Antibody variants against NusA from Halococcus morrhuae

The starting design is an antibody Fv with no well-defined position on its target, the probable transcription termination protein NusA of Halococcus morrhuae. All structures here are computed, and each effect reflects how a predicted interface is rated, not a measurement.

Target: MRVTLSDTALRHIALFEDVTGASAVDCLVDDDRVCFLVATGEMSDAIGPDGTTVEQVEERLDKRVSLVENADTAELFVANALAPAVVHNVTISENASTVAYAEVDRADTGVAIGRDGETIETARRLAERQFDIDDIELA

Starting design: VH: EVQLVQSGAEVKKPGSSVKVSCKASGYTFSRYNIGWVRQAPGQGLEWMGYIIPSLGKTNYAQKFQGRVTITADESTTTAYMELSGLTSDDTAVYYCAREWDGSGFDYWGQGTTVTVSS VL: EIVLTQSPDFQSVTPKEKVTITCRASQRIGAFLHWYQQKPDQPPKLLIKYAWESISGVPSRFSGSGSGTDFTLTINGLEAEDAGTYYCQQAEEDPYTFGPGTKVDIK

Computed backbone of the complex, before any changes:
Amino acid sequence: MRVTLSDTALRHIALFEDVTGASAVDCLVDDDRVCFLVATGEMSDAIGPDGTTVEQVEERLDKRVSLVENADTAELFVANALAPAVVHNVTISENASTVAYAEVDRADTGVAIGRDGETIETARRLAERQFDIDDIELA
Amino acid sequence: EVQLVQSGAEVKKPGSSVKVSCKASGYTFSRYNIGWVRQAPGQGLEWMGYIIPSLGKTNYAQKFQGRVTITADESTTTAYMELSGLTSDDTAVYYCAREWDGSGFDYWGQGTTVTVSS
Amino acid sequence: EIVLTQSPDFQSVTPKEKVTITCRASQRIGAFLHWYQQKPDQPPKLLIKYAWESISGVPSRFSGSGSGTDFTLTINGLEAEDAGTYYCQQAEEDPYTFGPGTKVDIK
Repeated sequence: MRVTLSDTALRHIALFEDVTGASAVDCLVDDDRVCFLVATGEMSDAIGPDGTTVEQVEERLDKRVSLVENADTAELFVANALAPAVVHNVTISENASTVAYAEVDRADTGVAIGRDGETIETARRLAERQFDIDDIELA
Repeated sequence: EVQLVQSGAEVKKPGSSVKVSCKASGYTFSRYNIGWVRQAPGQGLEWMGYIIPSLGKTNYAQKFQGRVTITADESTTTAYMELSGLTSDDTAVYYCAREWDGSGFDYWGQGTTVTVSS
Repeated sequence: EIVLTQSPDFQSVTPKEKVTITCRASQRIGAFLHWYQQKPDQPPKLLIKYAWESISGVPSRFSGSGSGTDFTLTINGLEAEDAGTYYCQQAEEDPYTFGPGTKVDIK
């Protein structure tokens, strides 16, 4: 699904692509953090050696940065958005609403949720924007 | 090579209008915005507004709202800025400039001097 | 509207010495700040984008730093052709305002 990018998102993407050499297809900009949806196969360019490239992006933006790798299917996309949590399986249920059920390794439930719920909420926002998924449930 | 070539200098009387042209070449015209910036003698740079050529959408600095009209013609790859109700305070060099996605100006026209005198 | 200030207004500098120009924004703009050089009777020329990134063809003696509200343009080893006026420009939100400029002369 094609999404509309705001002027703010476009400016952040322009800087990100300039620093990293990787492409971003979406960007969520908040007051103190930014999440880039990185083109498939370009995560290592975005992160750089020992994370130094993404640290440069954080320094320039004066914000925390997280990266999610894009995917062609909703199931892989949801798993990518919950990384580095180990996701064993994702099932999409379409009833009154579209819900992704992610089977996360029990040791990684906290990682999948993230500090103050930031990881799961970011995953939900991206999944809704890219795949019209209404919610993500951890199983 | 990217070039922005502007129309020639103009001398205008107060109350009249001026229309400056900006011919762009060396790039895909519709992929970049065109901004207009002026500079009064001995003064700094003042942003006036821009146009998104593919959409015809404009945005103007509030100071110029109601007096400035920015247009673009994709078929001639030319942008125009018209400023009406001229006063001596409008005496300046007027620049067009190409705006990339980072909202800065990477290529500039040579400037058009507009002198408003009675 | 975001207001930019620059310091100093004017510098007269001996060739080969270091020039430092500061720009301060009235609110946080991240790294969305660009630097321009304007020589007499010429249009401005982009020098640095995103506070720090050099433009192809711009001499390596020009560098930028900063994020948030405080930014610096540095010329390490001033040369005669560097005389002119330097402007910062914020790119966080329209209107994309410019600083008032810093004039640099050769002593």

Numbering runs sequentially along each chain, not by an antibody scheme. Antibody residues are marked heavy or light, and each mutant is compared with the parent, the best design up to that point.

Light E92D, in CDR-L3, leaves predicted affinity about where it was. The shorter acidic residue makes a backbone hydrogen bond to target R11, but the parent offers no reliable contacts for comparison. The change is not kept.

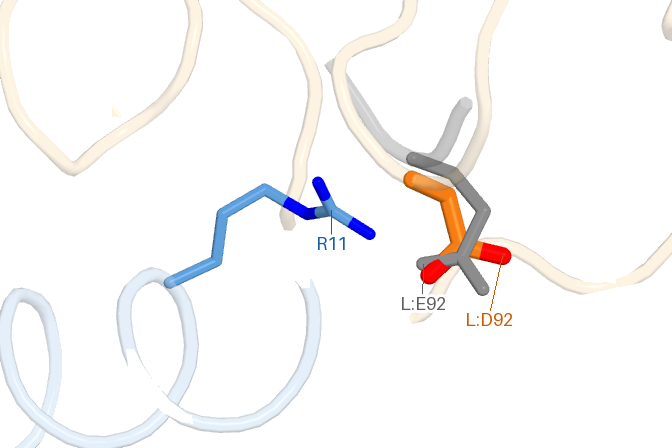
Light E92D near target R11, with the old side chain gray, the new one orange and target residues blue. Dashes in these pictures mark polar contacts in a single prediction; the text follows the consensus of the predictions, so the two can differ.

With light A91S, also in CDR-L3, predicted affinity rises sharply. Serine adds a hydroxyl and little bulk, yet it only grazes target R11, so its direct contacts do not explain the size of the effect. This mutant becomes the parent.

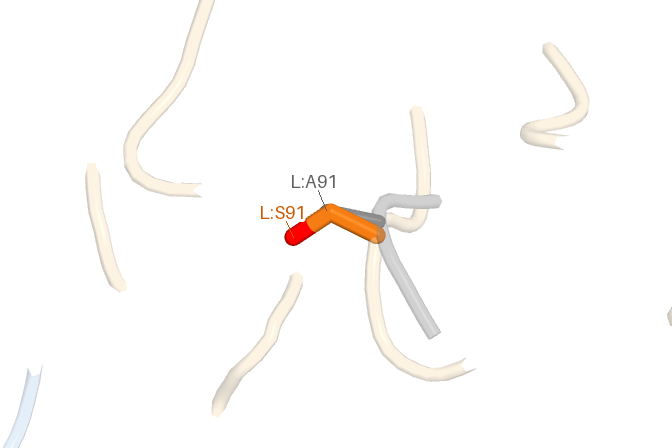
Light A91S, with no target residue near enough to be drawn.

Heavy Y50R/light F32Q brings a large predicted loss. In the parent, heavy Y50 in CDR-H2 hydrogen-bonds to target D7 and R11, while light F32 in CDR-L1 lies against target R11, H12, L15 and L61, all helical residues. The mutant can no longer be placed reliably. Arginine may be unwelcome beside target R11, and glutamine may cover the leucines poorly, but the two effects cannot be separated.

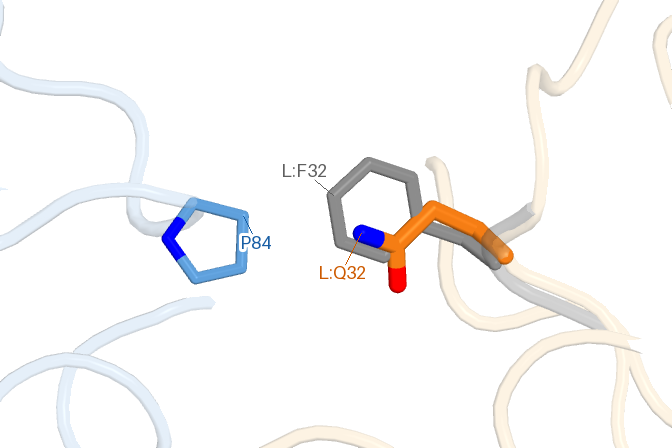
Light F32Q and target P84, with the parent superimposed on the mutant's pose.

Heavy D101Y/light E92Y gives a predicted gain, and both changes are carried forward. Heavy Y101, in CDR-H3, rests on target L10 as the aspartate did, and a ring is plausibly a better partner for leucine than a carboxylate. Light E92 hardly reached target R11, whereas the tyrosine hydrogen-bonds to target K63 in a loop. Either change, or both, could be responsible.

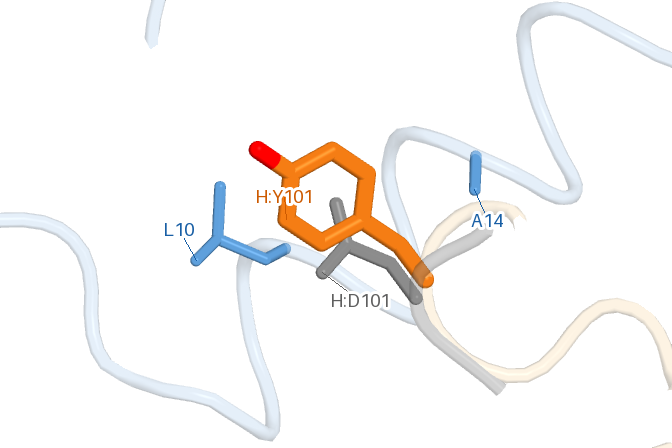
Heavy D101Y with target L10 and A14.

For heavy Y50Q/light G30W, predicted affinity is lower. Heavy Q50 loses the tyrosine's hydrogen bond to target D7 and merely brushes R11. In CDR-L1, where glycine made only glancing contact, light W30 covers target L61, D62 and K63 and hydrogen-bonds to the backbone of L61 and D62. Some packing appears elsewhere too, but light A31 and S67 lose their bonds to the backbone of target R60 and E59, respectively. The added contact apparently fails to make up for what is disturbed, and the parent stays.

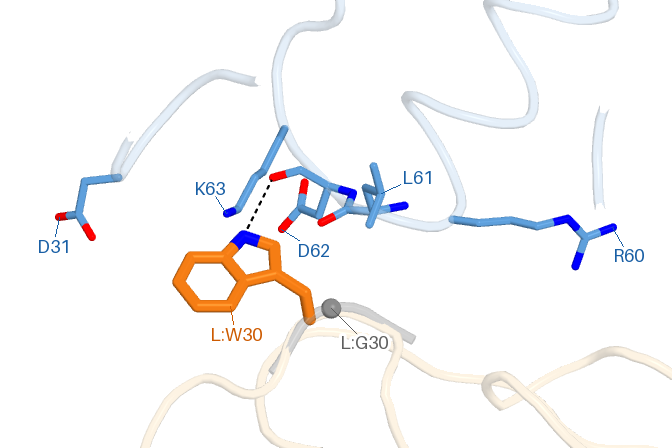
Light G30W with target D31 and the stretch from R60 to K63.

Light A31G/F32Y also lowers predicted affinity. Light G31 keeps the backbone-to-backbone hydrogen bond with target R60 but gives up the alanine's packing there, and light S67 loses its bond to target E59. Light Y32 retains the phenylalanine's contacts and adds hydrogen bonds to target R11 and H12. Glycine may loosen the loop, or the new hydroxyl may cost more to bury than its bonds repay. Neither change is kept.

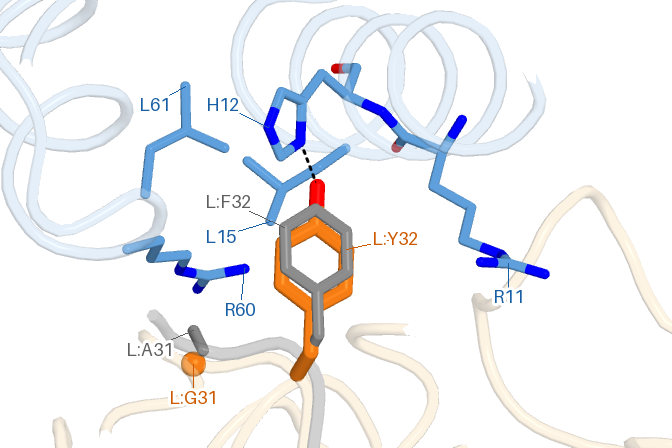
Light A31G/F32Y among target R11, H12, L15, R60 and L61.

With light A31S/D94T, predicted affinity is higher, making this the new parent. Light S31 preserves the alanine's backbone bond and packing with target R60 and adds a hydrogen bond to it. In CDR-L3, light D94 formed a salt bridge with target R11 but sat close to the like charge of target D7. Neutral threonine sheds both interactions and scarcely meets R11, which may be a favorable trade. Around them, light E53 now packs against target R60, and light S91 and Y92 gain backbone hydrogen bonds to target R11, although light S67 and Y96 lose hydrogen bonds.

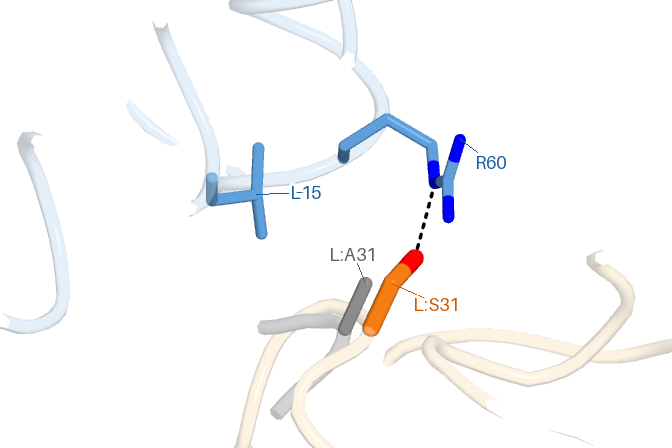
Light A31S beside target L15 and R60.

Heavy W100H/Y101F makes no appreciable difference to predicted affinity and is set aside. Histidine, like tryptophan, only skims target A14. Phenylalanine stays on target L10 and also reaches R11, which suggests that the ring at heavy 101 can do its work without the hydroxyl.

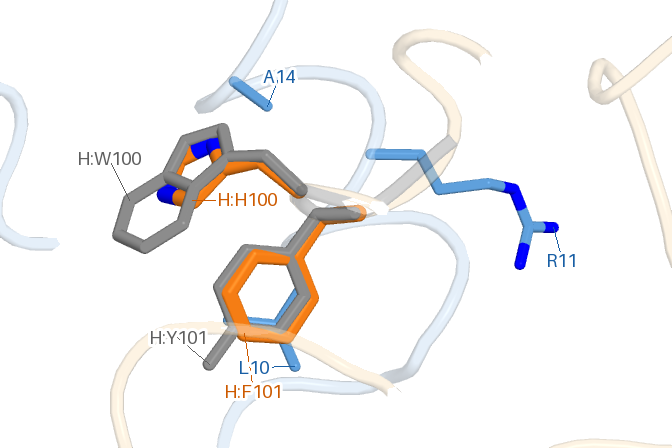
Heavy W100H/Y101F with target L10, R11 and A14.

Heavy Y50G/W100F produces a predicted loss. Glycine makes no lasting contact where tyrosine lay against target D7 and hydrogen-bonded to D7 and R11. Farther off, light E53 loses its packing and salt bridge with target R60. Heavy F100 actually meets target A14 more fully than tryptophan did, so the missing tyrosine is the likelier cause.

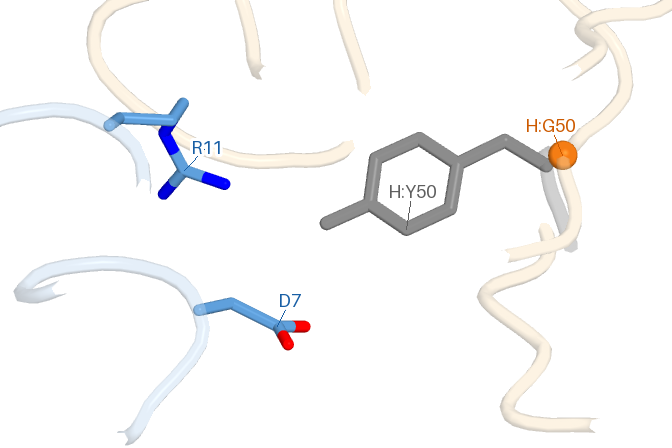
Heavy Y50G with target D7 and R11.

With light S31Y/F32Q, predicted affinity falls steeply. The parent uses these neighbors to hold target R60 and to cover target R11, H12, L15 and L61, whereas the mutant has no dependable placement. Both mutants carrying light F32Q end this way, which points to that change, though a bulky tyrosine at light 31 may contribute.

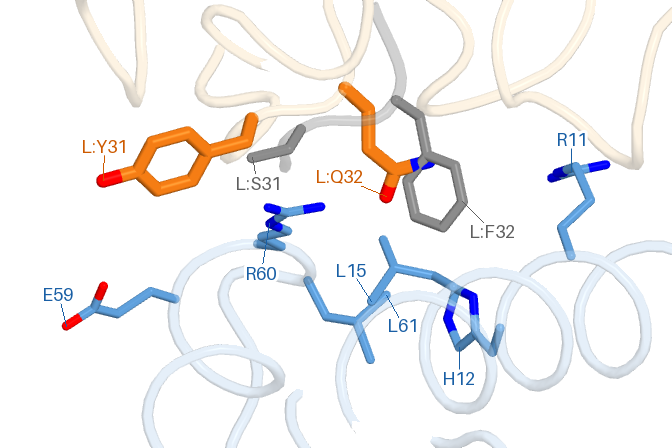
Light S31Y/F32Q with target R11, H12, L15, E59, R60 and L61.

Heavy K57R/W100Y raises predicted affinity, and both changes are kept. In CDR-H2, heavy K57 lay against target D7 and formed a salt bridge with it. Arginine keeps the bridge and, with its broader set of donors, also hydrogen-bonds to the backbone of target L5 in the adjoining loop. Heavy Y100 settles onto target A14, which tryptophan only skimmed. Either improvement in fit could account for the result.

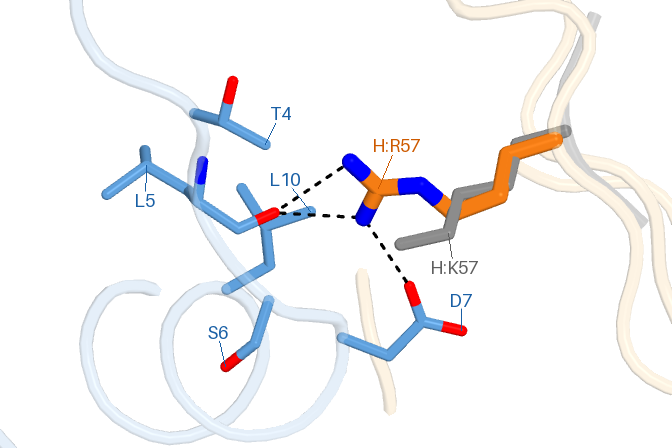
Heavy K57R alongside target T4, L5, S6, D7 and L10.

For light S31W/F32M, the outcome is a predicted loss. Light W31 keeps the backbone bond and packing with target R60 and extends to E59, but light W52 and E53 lose their packing and salt bridge, respectively, with target R60. Light M32 makes only marginal contact where phenylalanine sat snugly. A flexible hydrophobic chain seems a poor substitute for the ring, and tryptophan may also crowd its neighbors.

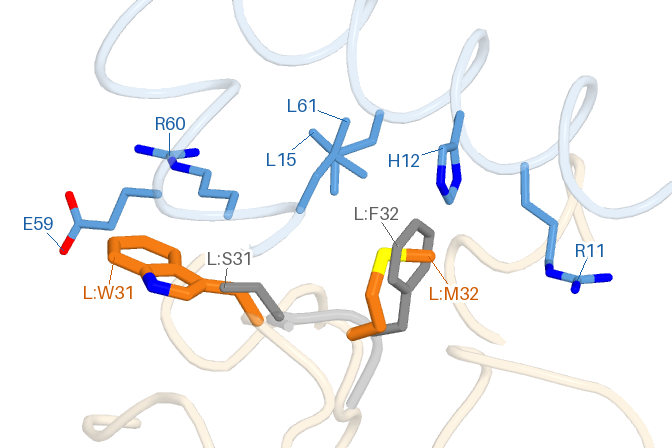
Light S31W/F32M amid target R11, H12, L15, E59, R60 and L61.

With heavy Y100R/light Y96W, predicted affinity falls. Arginine gives up the tyrosine's packing on target A14 and approaches target E17 without forming a salt bridge. Light W96, in CDR-L3, leans on target R11 as tyrosine did, while light F32 loses contact with target H12. Heavy Y101 spreads onto target R11 and A14, but apparently does not compensate. The parent stands.

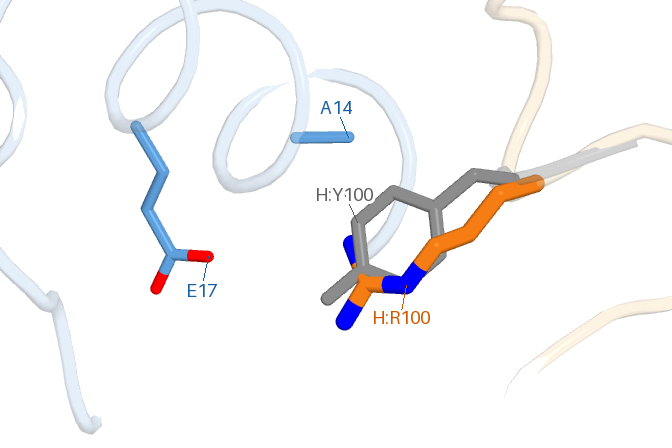
Heavy Y100R near target A14 and E17.

Heavy Y101L/light S91M leaves predicted affinity far lower. The direct contacts reveal little: leucine still touches target L10 and adds A14, and light M91 keeps the backbone bond to target R11. Elsewhere, light Y96 gains a hydrogen bond to target R11 as heavy Y50 loses its own, light F32 leaves target H12, and the salt bridge from light K49 to target D18 breaks. The larger residue at light 91 may shift the interface, but loss of the ring at heavy 101 could matter too.

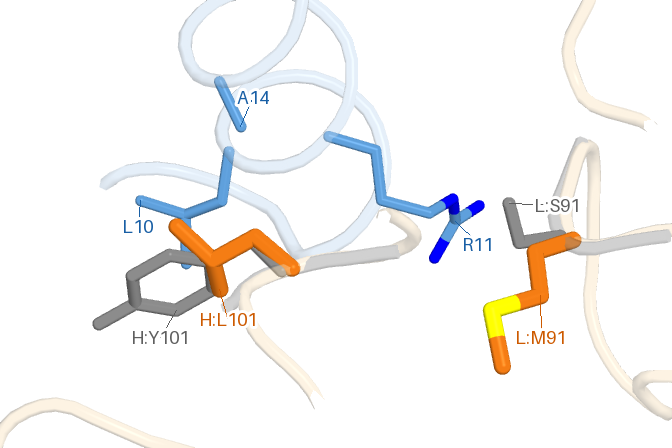
Heavy Y101L/light S91M with target L10, R11 and A14.

The best design overall combines heavy K57R/W100Y/D101Y with light A31S/A91S/E92Y/D94T. Its predicted affinity is far higher than that of the start, and its interface is modelled with confidence.

Final design: VH: EVQLVQSGAEVKKPGSSVKVSCKASGYTFSRYNIGWVRQAPGQGLEWMGYIIPSLGRTNYAQKFQGRVTITADESTTTAYMELSGLTSDDTAVYYCAREYYGSGFDYWGQGTTVTVSS VL: EIVLTQSPDFQSVTPKEKVTITCRASQRIGSFLHWYQQKPDQPPKLLIKYAWESISGVPSRFSGSGSGTDFTLTINGLEAEDAGTYYCQQSYETPYTFGPGTKVDIK

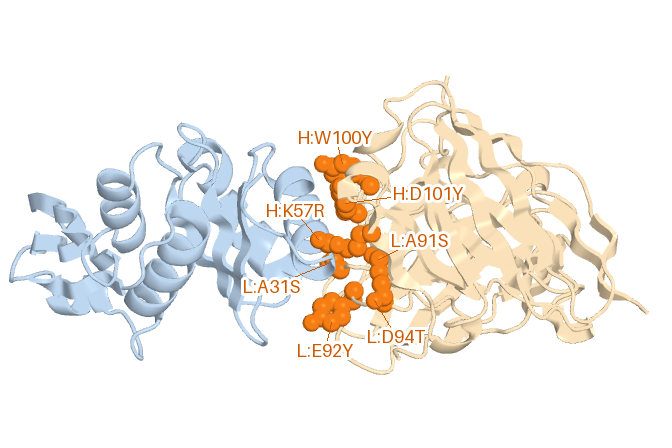
The whole final complex, with the target pale blue, the antibody pale orange and side chains that differ from the start as orange spheres.

Taken together, the predictions favor aromatic side chains over the target's helices, with polar and charged partners around them. Light F32 covers target R11, H12, L15 and L61, and heavy Y50 hydrogen-bonds to target D7 and R11. Every mutant replacing either has lower predicted affinity, though each carries a second change. Heavy Y100 and Y101 lie on target A14 and L10, with phenylalanine apparently tolerated at heavy 101. Light Y50 covers target L15 and D18, while target R11 receives packing from light Y96 and backbone bonds from light S91 and Y92. Serine at light 91 is the only change shown to give a predicted gain on its own.

Around this core, the predictions favor arginine at heavy 57 for target D7 and the L5 backbone, and a small polar serine at light 31, which shares target R60 with light W52 and E53. Light R28 and K49 supply positive charge for target D62 and D18. With the caution that paired changes require, the models argue against an acid at light 94 beside target D7, glycine or large rings at light 31, methionine at light 91, arginine at heavy 100 and, above all, glutamine in place of the ring at light 32.